The starting design is a 91-residue minibinder against the FlgD Ig-like domain-containing protein from an unclassified Candidatus Stahlbacteria; the target sequence shown may be one domain of that protein. Every structure and every binding outcome on this page is a computer prediction, and nothing here has been measured at the bench.

Target: MKKILLFFLLFTFSGCDIVEVETKGIIKNLRFSPSAFDPYRGNTKIRYSLSKSATVTIWIERDEKLVRNIATDIKETQGTHEHSWLGGDNTQHFVSVGTYIGVVVTGDERGEATVEVFHW
Starting design: SITEEDLDEFAEKAEVYMGVELREFIRGEIPQPDIPEENIEKMIDLLEAFAEKHGISFSRSDIDPELVNLTLGRSIYQVYEKGEKILKAQQ

Predicted structure:
Amino acid sequence: MKKILLFFLLFTFSGCDIVEVETKGIIKNLRFSPSAFDPYRGNTKIRYSLSKSATVTIWIERDEKLVRNIATDIKETQGTHEHSWLGGDNTQHFVSVGTYIGVVVTGDERGEATVEVFHW
Amino acid sequence: SITEEDLDEFAEKAEVYMGVELREFIRGEIPQPDIPEENIEKMIDLLEAFAEKHGISFSRSDIDPELVNLTLGRSIYQVYEKGEKILKAQQ
């Protein structure tokens, strides 16, 4: 009786506490809105949801080179988040026309989305 | 209302503060300038006065203190472009 009851308690805790599957990660629905913009007339926002609280770092890159730091090691709660990008680089100049990649990183996870920059 | 002389005067004063010709920047013939720190407030004052005189939308709050060169460069472009559109609509 006493041995069986203790075994059930340990088994129950182990079963409930251990089974947490993170096969899809915590960054969801990563995208730019709008997905194409003219920096001289507006901005875009990188948008995503977190399935749990996390510390995130966000930047823009092109051709595997850093273009713009958006946020570094910011603590964000579970839920939807957005950060503006005005189409500028780290020297406060408008970037060239073309395709850019927004990157969101938290812990072991990396998410990417594309945005088109144009100037009519 | 706006005149061609109003736009010419704005461009001439902007050149002094920007260190480059305004119209070359607007046309994409030169890269966006780094506006000297000592000229930033003067350039904002010029934008504010020109925009108020001609009914163009501009607020000092459009200039982000953490992104001054970027947001100031955008405001210069937008205010001048709007001035040109107003002039064109009068002709």

The binder sits mostly against target loops, with the fourth helix, residues 68 to 86, doing much of the work. Near the start of that helix, Leu70 packs on the target's Leu86, Gly88, Gln92, His93 and Phe94, while the backbones of Val68, Asn69 and Leu70 hydrogen-bond to target Gln92. Further along, Arg74 and Tyr77 pack on target Tyr40, the Gln78 side chain bonds to that tyrosine's backbone, and Glu81 forms a salt bridge with target Arg41. Away from the helix, the loop residue Gln32 uses its side chain to hydrogen-bond to the backbone of target Gln92 and Phe94, and Asp34 bonds to target His93.

The first variant carries I86E, at the far end of helix 4. Ile86 has no steady contact with the target. If you make this swap in the binder, predicted binding stays put, and the parent sequence is unchanged. Glu86 finds no steady partner either, which probably explains why a greasy residue can become a charged one here at no visible cost.

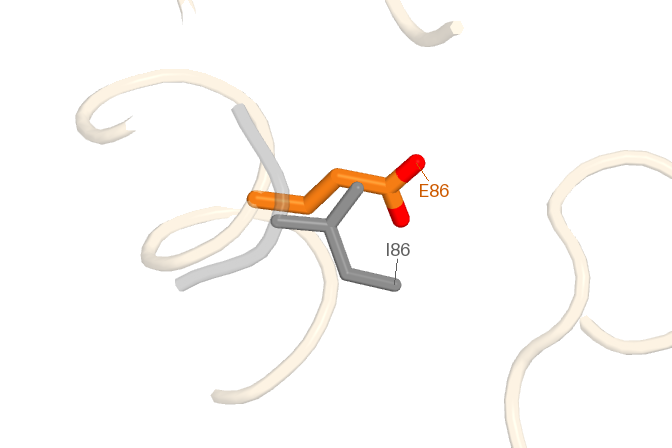
Close-up of I86E, with the old side chain in gray and the new one in orange; no target residue (these are blue in the close-ups) is near enough to be drawn. Each close-up shows one of several predicted models, with close polar atoms joined by dashes; the text counts only contacts that most of the models share.

The next variant combines L70E and E81Q. Leu70 packs on the target's Leu86, Gly88, Gln92, His93 and Phe94, and Glu81 pairs with target Arg41. In the double mutant, predicted target binding is greatly diminished, so the parent sequence stays. The model gives no reliable placement for the pair, so there are no new contacts to read. A charge in a largely nonpolar contact is a plausible problem, but the two swaps can't be told apart.

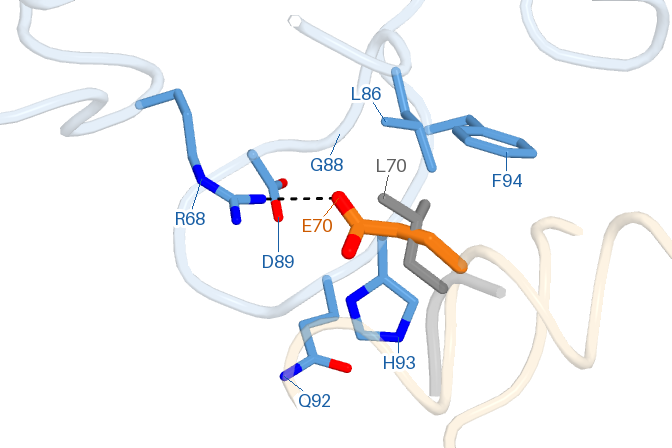
Close-up of L70E, with target residues Arg68, Leu86, Gly88, Asp89, Gln92, His93 and Phe94.

L67Q changes the loop just before helix 4, where Leu67 packs on target Gln92. In comparison to the parent sequence, the binder carrying L67Q shows a predicted gain in affinity for the target, and it becomes the new parent. Gln67 now hydrogen-bonds to target Arg68. A polar side chain probably suits that charged neighbor better than leucine does.

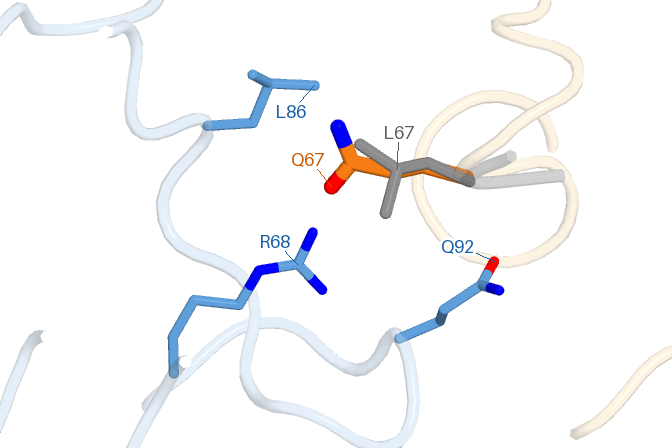
Close-up of L67Q, with target residues Arg68, Leu86 and Gln92.

G73I puts a side chain on helix 4 where Gly73 has no steady target contact. If you make this swap, predicted binding goes up, and the variant is carried forward. Ile73 packs on target Phe94, and binder Phe25 packs on target Tyr40. In exchange, Gln32 loses its packing on Phe94 and Leu70 its packing on Leu86. The likely benefit is new nonpolar surface against an aromatic ring.

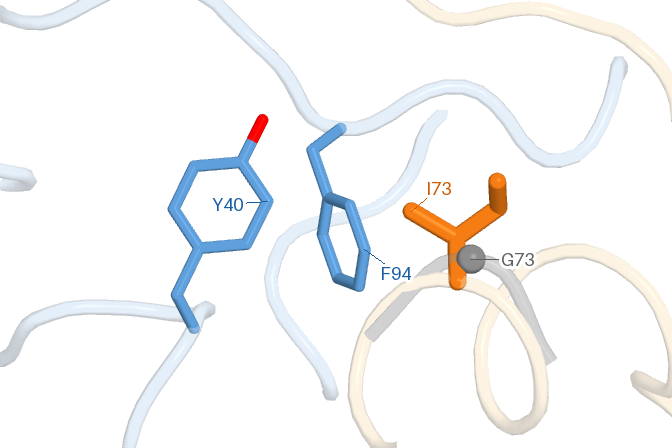
Close-up of G73I, with target residues Tyr40 and Phe94.

The next variant pairs Q32N with Q67M. Gln32 holds the backbone of target Gln92 and Phe94 through its side chain and packs on His93; Gln67 now makes only light contact with target Arg68, Leu86 and Gln92. Predicted target binding is strongly diminished in this mutant, and the parent sequence stays. Asn32 keeps the His93 packing and the bond to Phe94 but loses the one to Gln92, perhaps because its side chain is shorter. Met67 still has only slight contact, with Arg68 and Gln92. Tyr77 gains a hydrogen bond to target His119 and packs on it, which doesn't rescue the pair. Blame can't be divided between the swaps.

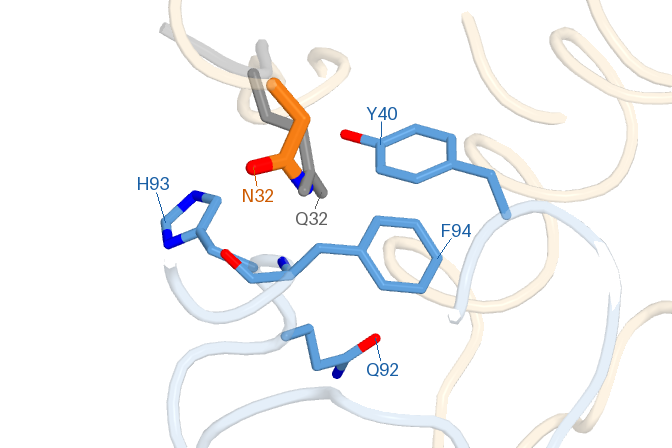
Close-up of Q32N, with target residues Tyr40, Gln92, His93 and Phe94.

L70I and E81S come together on helix 4. In the current parent, Leu70 packs on target Gly88, Gln92, His93 and Phe94 and bonds to Gln92 through its backbone; Glu81 pairs with Arg41. Against that parent, the double mutant shows a predicted loss of affinity, so it is dropped. Ile70 packs well, even regaining Leu86, but the backbone bond is gone. Ser81 has no steady contact, and the lost charge pairing with Arg41 is a reasonable suspect, though not an isolated one.

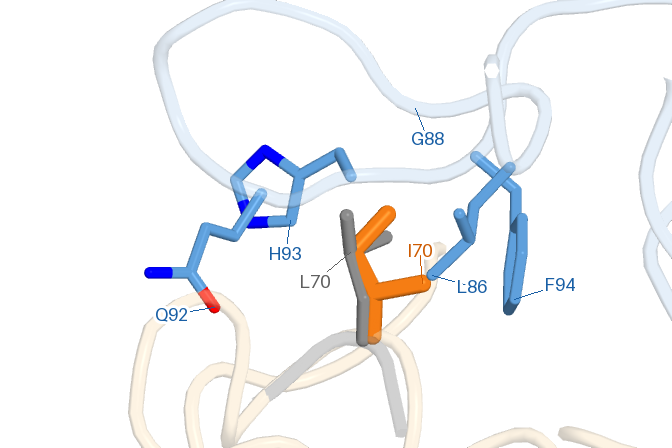
Close-up of L70I, with target residues Leu86, Gly88, Gln92, His93 and Phe94.

H54F and Q67E are tried as a pair. His54, on helix 3, has no steady target contact, and Gln67 only grazes target Arg68, Leu86 and Gln92. If you make both swaps, predicted binding goes up, and the pair joins the parent sequence. Phe54 still has no steady target contact. Glu67 forms a salt bridge with Arg68 and packs on Leu86, and Leu70 again packs on Leu86. Opposite charges at position 67 offer a likely reason, but a contribution from Phe54 can't be excluded.

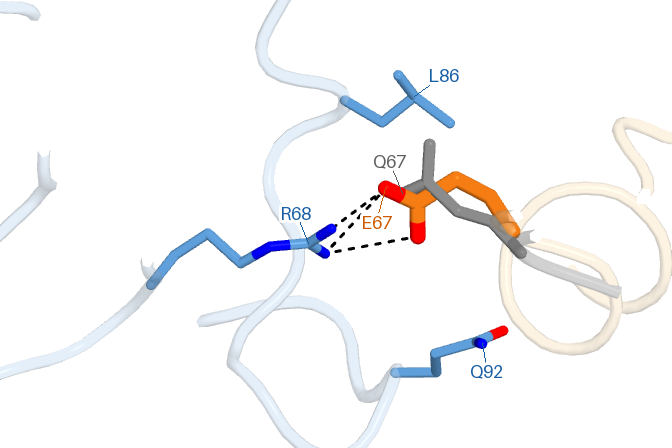
Close-up of Q67E, with target residues Arg68, Leu86 and Gln92.

E81M tests position 81 alone, where Glu81 forms its salt bridge with target Arg41. Mutant E81M has its predicted target binding heavily diminished, and the parent sequence stays. Met81 makes no steady contact. An uncharged side chain can't replace the pairing with arginine, which probably accounts for much of the loss.

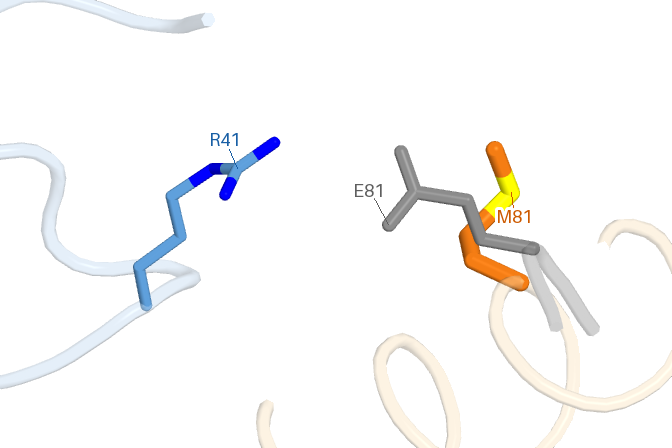
Close-up of E81M, with target residue Arg41.

R74H and Y77A sit one turn apart on helix 4. Arg74 hydrogen-bonds to the backbone of target Pro39 and Leu86 and to Asn43, and packs on Tyr40 and Phe94; Tyr77 packs on Tyr40. In comparison to the parent, this variant shows a large predicted loss of affinity and is not kept. His74 keeps the bond to Pro39 and packs on Gly42, Ala77 hardly meets Tyr40, and Gln78 loses its bond to the Tyr40 backbone. Two smaller side chains probably cover too little of the target, in shares that can't be separated.

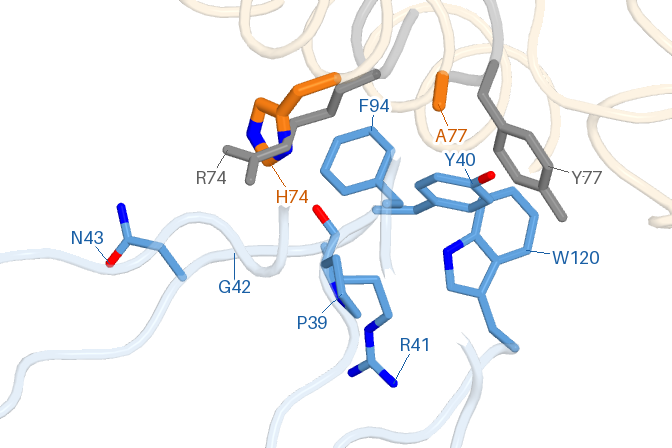
Close-up of R74H and Y77A, with target residues Pro39, Tyr40, Arg41, Gly42, Asn43, Phe94 and Trp120.

R74F swaps the same arginine, with the same bonds and packing, for an aromatic residue. If you make this change, predicted binding goes down sharply, and the parent sequence stands. Phe74 packs on target Pro39, Tyr40, Arg41 and Gly42, so contact isn't lacking. What it can't do is replace the arginine side chain's hydrogen bonds, the likeliest reason for the drop.

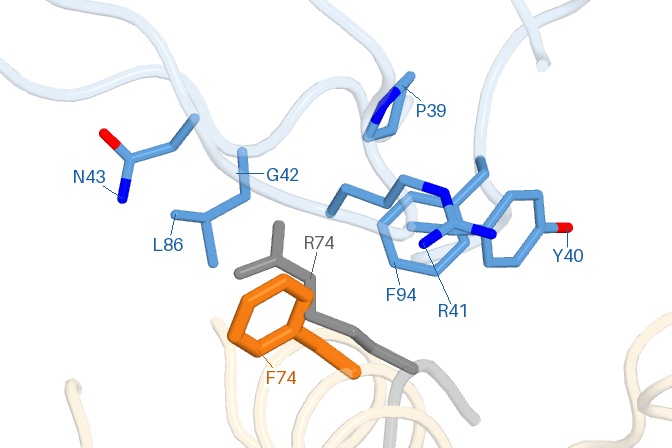
Close-up of R74F, with target residues Pro39, Tyr40, Arg41, Gly42, Asn43, Leu86 and Phe94.

L70V and I73L reshape two nonpolar positions together. Leu70 packs on target Leu86, Gly88, Gln92, His93 and Phe94, and Ile73 packs on Phe94. Predicted target binding is diminished in the double mutant, and the parent sequence stays. Val70 keeps its backbone bond to Gln92 but packs only on Gln92 and Phe94, while Leu73 has just light contact with those two. Arg74 loses its bonds to Pro39 and Asn43. The smaller valine probably fills less of the site, but the swaps aren't separated.

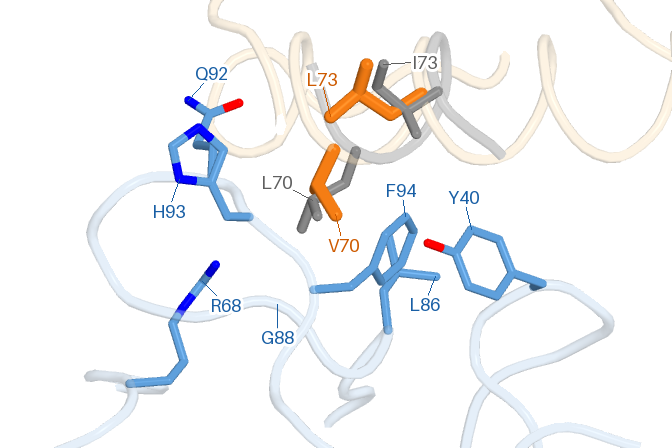
Close-up of L70V and I73L, with target residues Tyr40, Arg68, Leu86, Gly88, Gln92, His93 and Phe94.

Q32H and L70Q change the loop and the helix at once. Gln32 bonds to the backbone of target Gln92 and Phe94 and packs on His93; Leu70 makes its usual broad nonpolar contact. Against the parent, the pair shows a large predicted loss of affinity and goes no further. With no trustworthy pose, the contacts don't explain the result, and neither swap can be singled out.

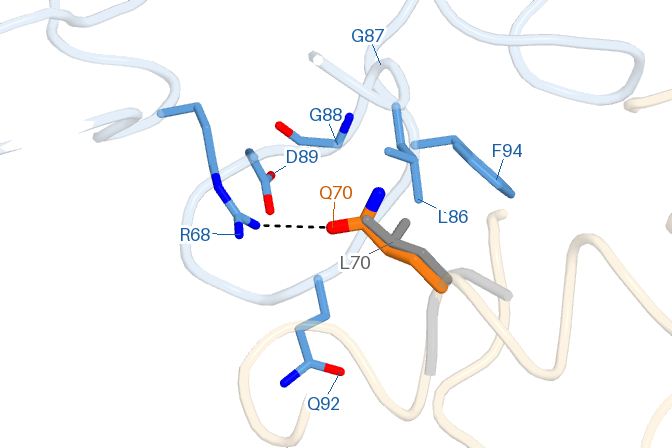
Close-up of L70Q, with target residues Arg68, Leu86, Gly87, Gly88, Asp89, Gln92 and Phe94.

E67T removes the charge from position 67, where Glu67 pairs with target Arg68 and packs on Leu86. If you make this swap, predicted binding stays put, and the parent sequence is kept. Thr67 still packs on Leu86, and the backbones of Pro65 and Glu66 gain hydrogen bonds to target Gln92 and Arg68. These may offset the lost salt bridge.

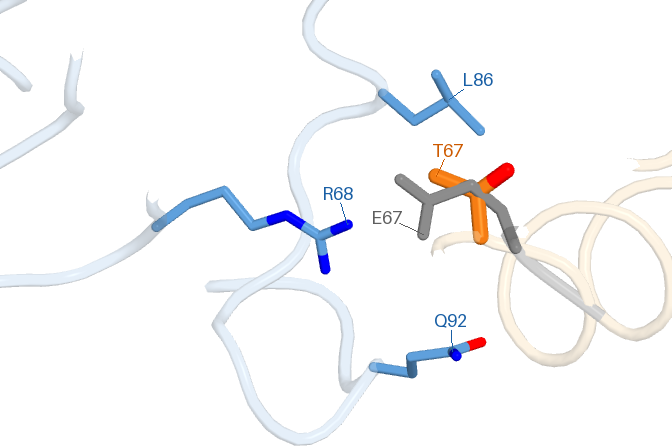
Close-up of E67T, with target residues Arg68, Leu86 and Gln92.

Q32L tests the loop glutamine alone, with its two side-chain bonds to the target backbone and its packing on His93. Mutant Q32L has its predicted target binding severely diminished; the parent sequence stays. The model has no dependable pose to inspect, but leucine's side chain can't hydrogen-bond, which is a likely part of the problem.

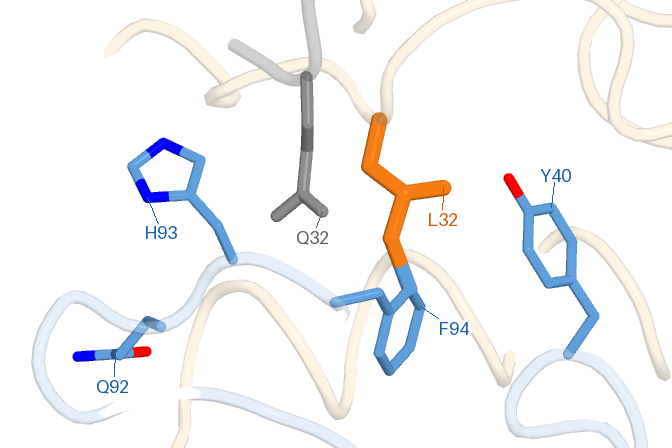
Close-up of Q32L, with target residues Tyr40, Gln92, His93 and Phe94.

E66R and L70M come as a pair. Glu66 lightly touches target Gln92, and Leu70 packs across its five target neighbors. Relative to the parent, this variant shows a large predicted loss of affinity and is set aside. Met70 keeps most of the packing, missing only His93, and keeps the backbone bond. Arg66 comes lightly near target Arg68, and Arg74 loses its packing on Phe94 and its bond to Asn43. Like charges at Arg66 and Arg68 may hurt, but the pair leaves that open.

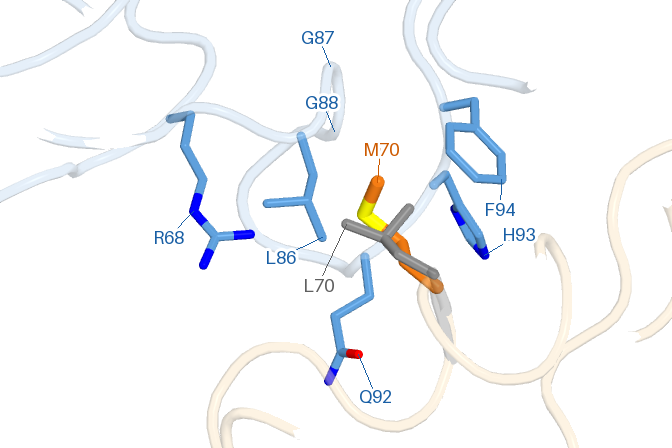
Close-up of L70M, with target residues Arg68, Leu86, Gly87, Gly88, Gln92, His93 and Phe94.

L70N changes only the central leucine, with its five packing partners and its backbone bond to target Gln92. If you make this swap, predicted binding goes down by a large margin, and the parent sequence holds. Asn70 still packs on Gln92, His93 and Phe94 but loses Leu86, Gly88 and the backbone bond. Ile73 also loses Phe94, and Arg74 its bonds to Pro39 and Asn43. A smaller, polar side chain is probably a poor substitute in this nonpolar contact.

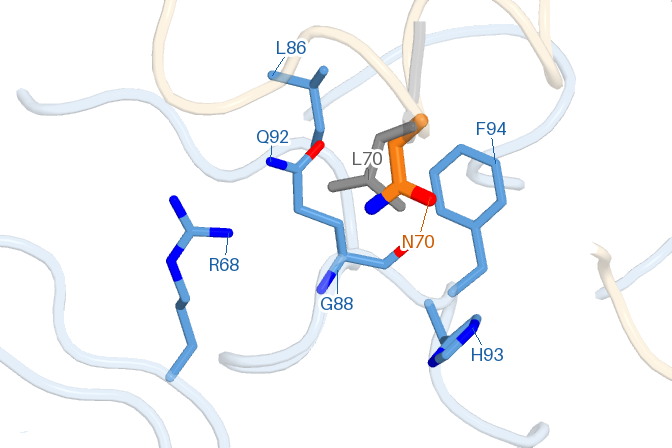
Close-up of L70N, with target residues Arg68, Leu86, Gly88, Gln92, His93 and Phe94.

V68T sits at the start of helix 4, where Val68 hydrogen-bonds to target Gln92 through its backbone. In mutant V68T, predicted target binding is preserved, and the parent sequence remains. Thr68 makes the same backbone bond, which likely explains why the change of side chain matters little.

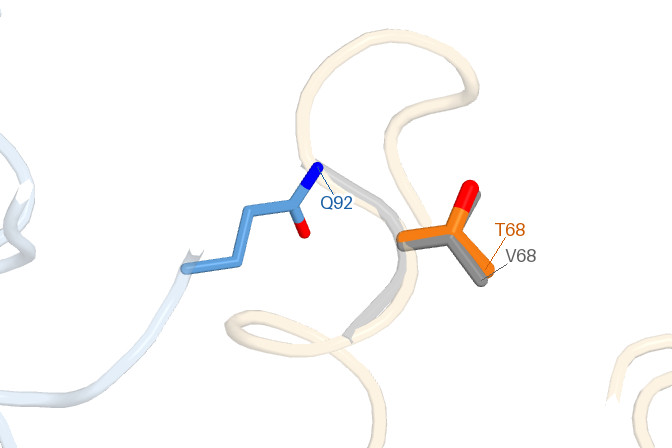
Close-up of V68T, with target residue Gln92.

The overall best is therefore the parent that has stood since H54F and Q67E joined it. It differs from the starting design by H54F, L67E and G73I, and is predicted to bind far better.

Final design: SITEEDLDEFAEKAEVYMGVELREFIRGEIPQPDIPEENIEKMIDLLEAFAEKFGISFSRSDIDPEEVNLTLIRSIYQVYEKGEKILKAQQ

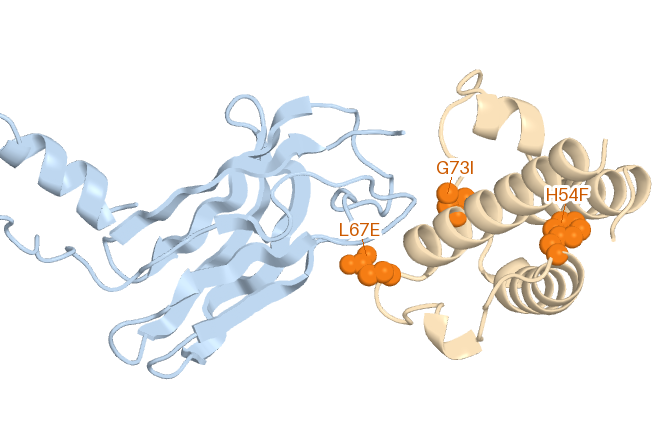
The whole final complex, with the target in pale blue, the binder in pale orange, and the side chains that differ from the start as orange spheres.

What this target wants, as far as the predictions go, is a nonpolar center framed by well-placed polar contacts. At binder position 70 they favor leucine, facing target Leu86, Gly88, Gln92, His93 and Phe94. Asparagine alone is predicted to be much worse, and every other replacement also loses, though always alongside a second swap. At position 73 they favor isoleucine over glycine, against Phe94; leucine is tested only together with L70V.

Around that center, the predictions favor glutamine at 32, to hold the backbone of Gln92 and Phe94, arginine at 74, for its hydrogen bonds as well as its packing, and glutamate at 81, opposite Arg41. Leucine at 32, phenylalanine at 74 and methionine at 81 are each predicted to cost a lot on their own. Tyr77 packs on Tyr40, but its only test comes with R74H.

Position 67 is more forgiving. Glutamine is favored over leucine beside Arg68, and glutamate and threonine come out about equal, so the salt bridge looks helpful rather than essential. Val68 tolerates threonine, and position 86, away from the target, tolerates glutamate. The value of Phe54 remains unresolved. The changes to avoid are polar or charged replacements for Leu70, and swaps that strip the hydrogen bonds or charge from 32, 74 and 81.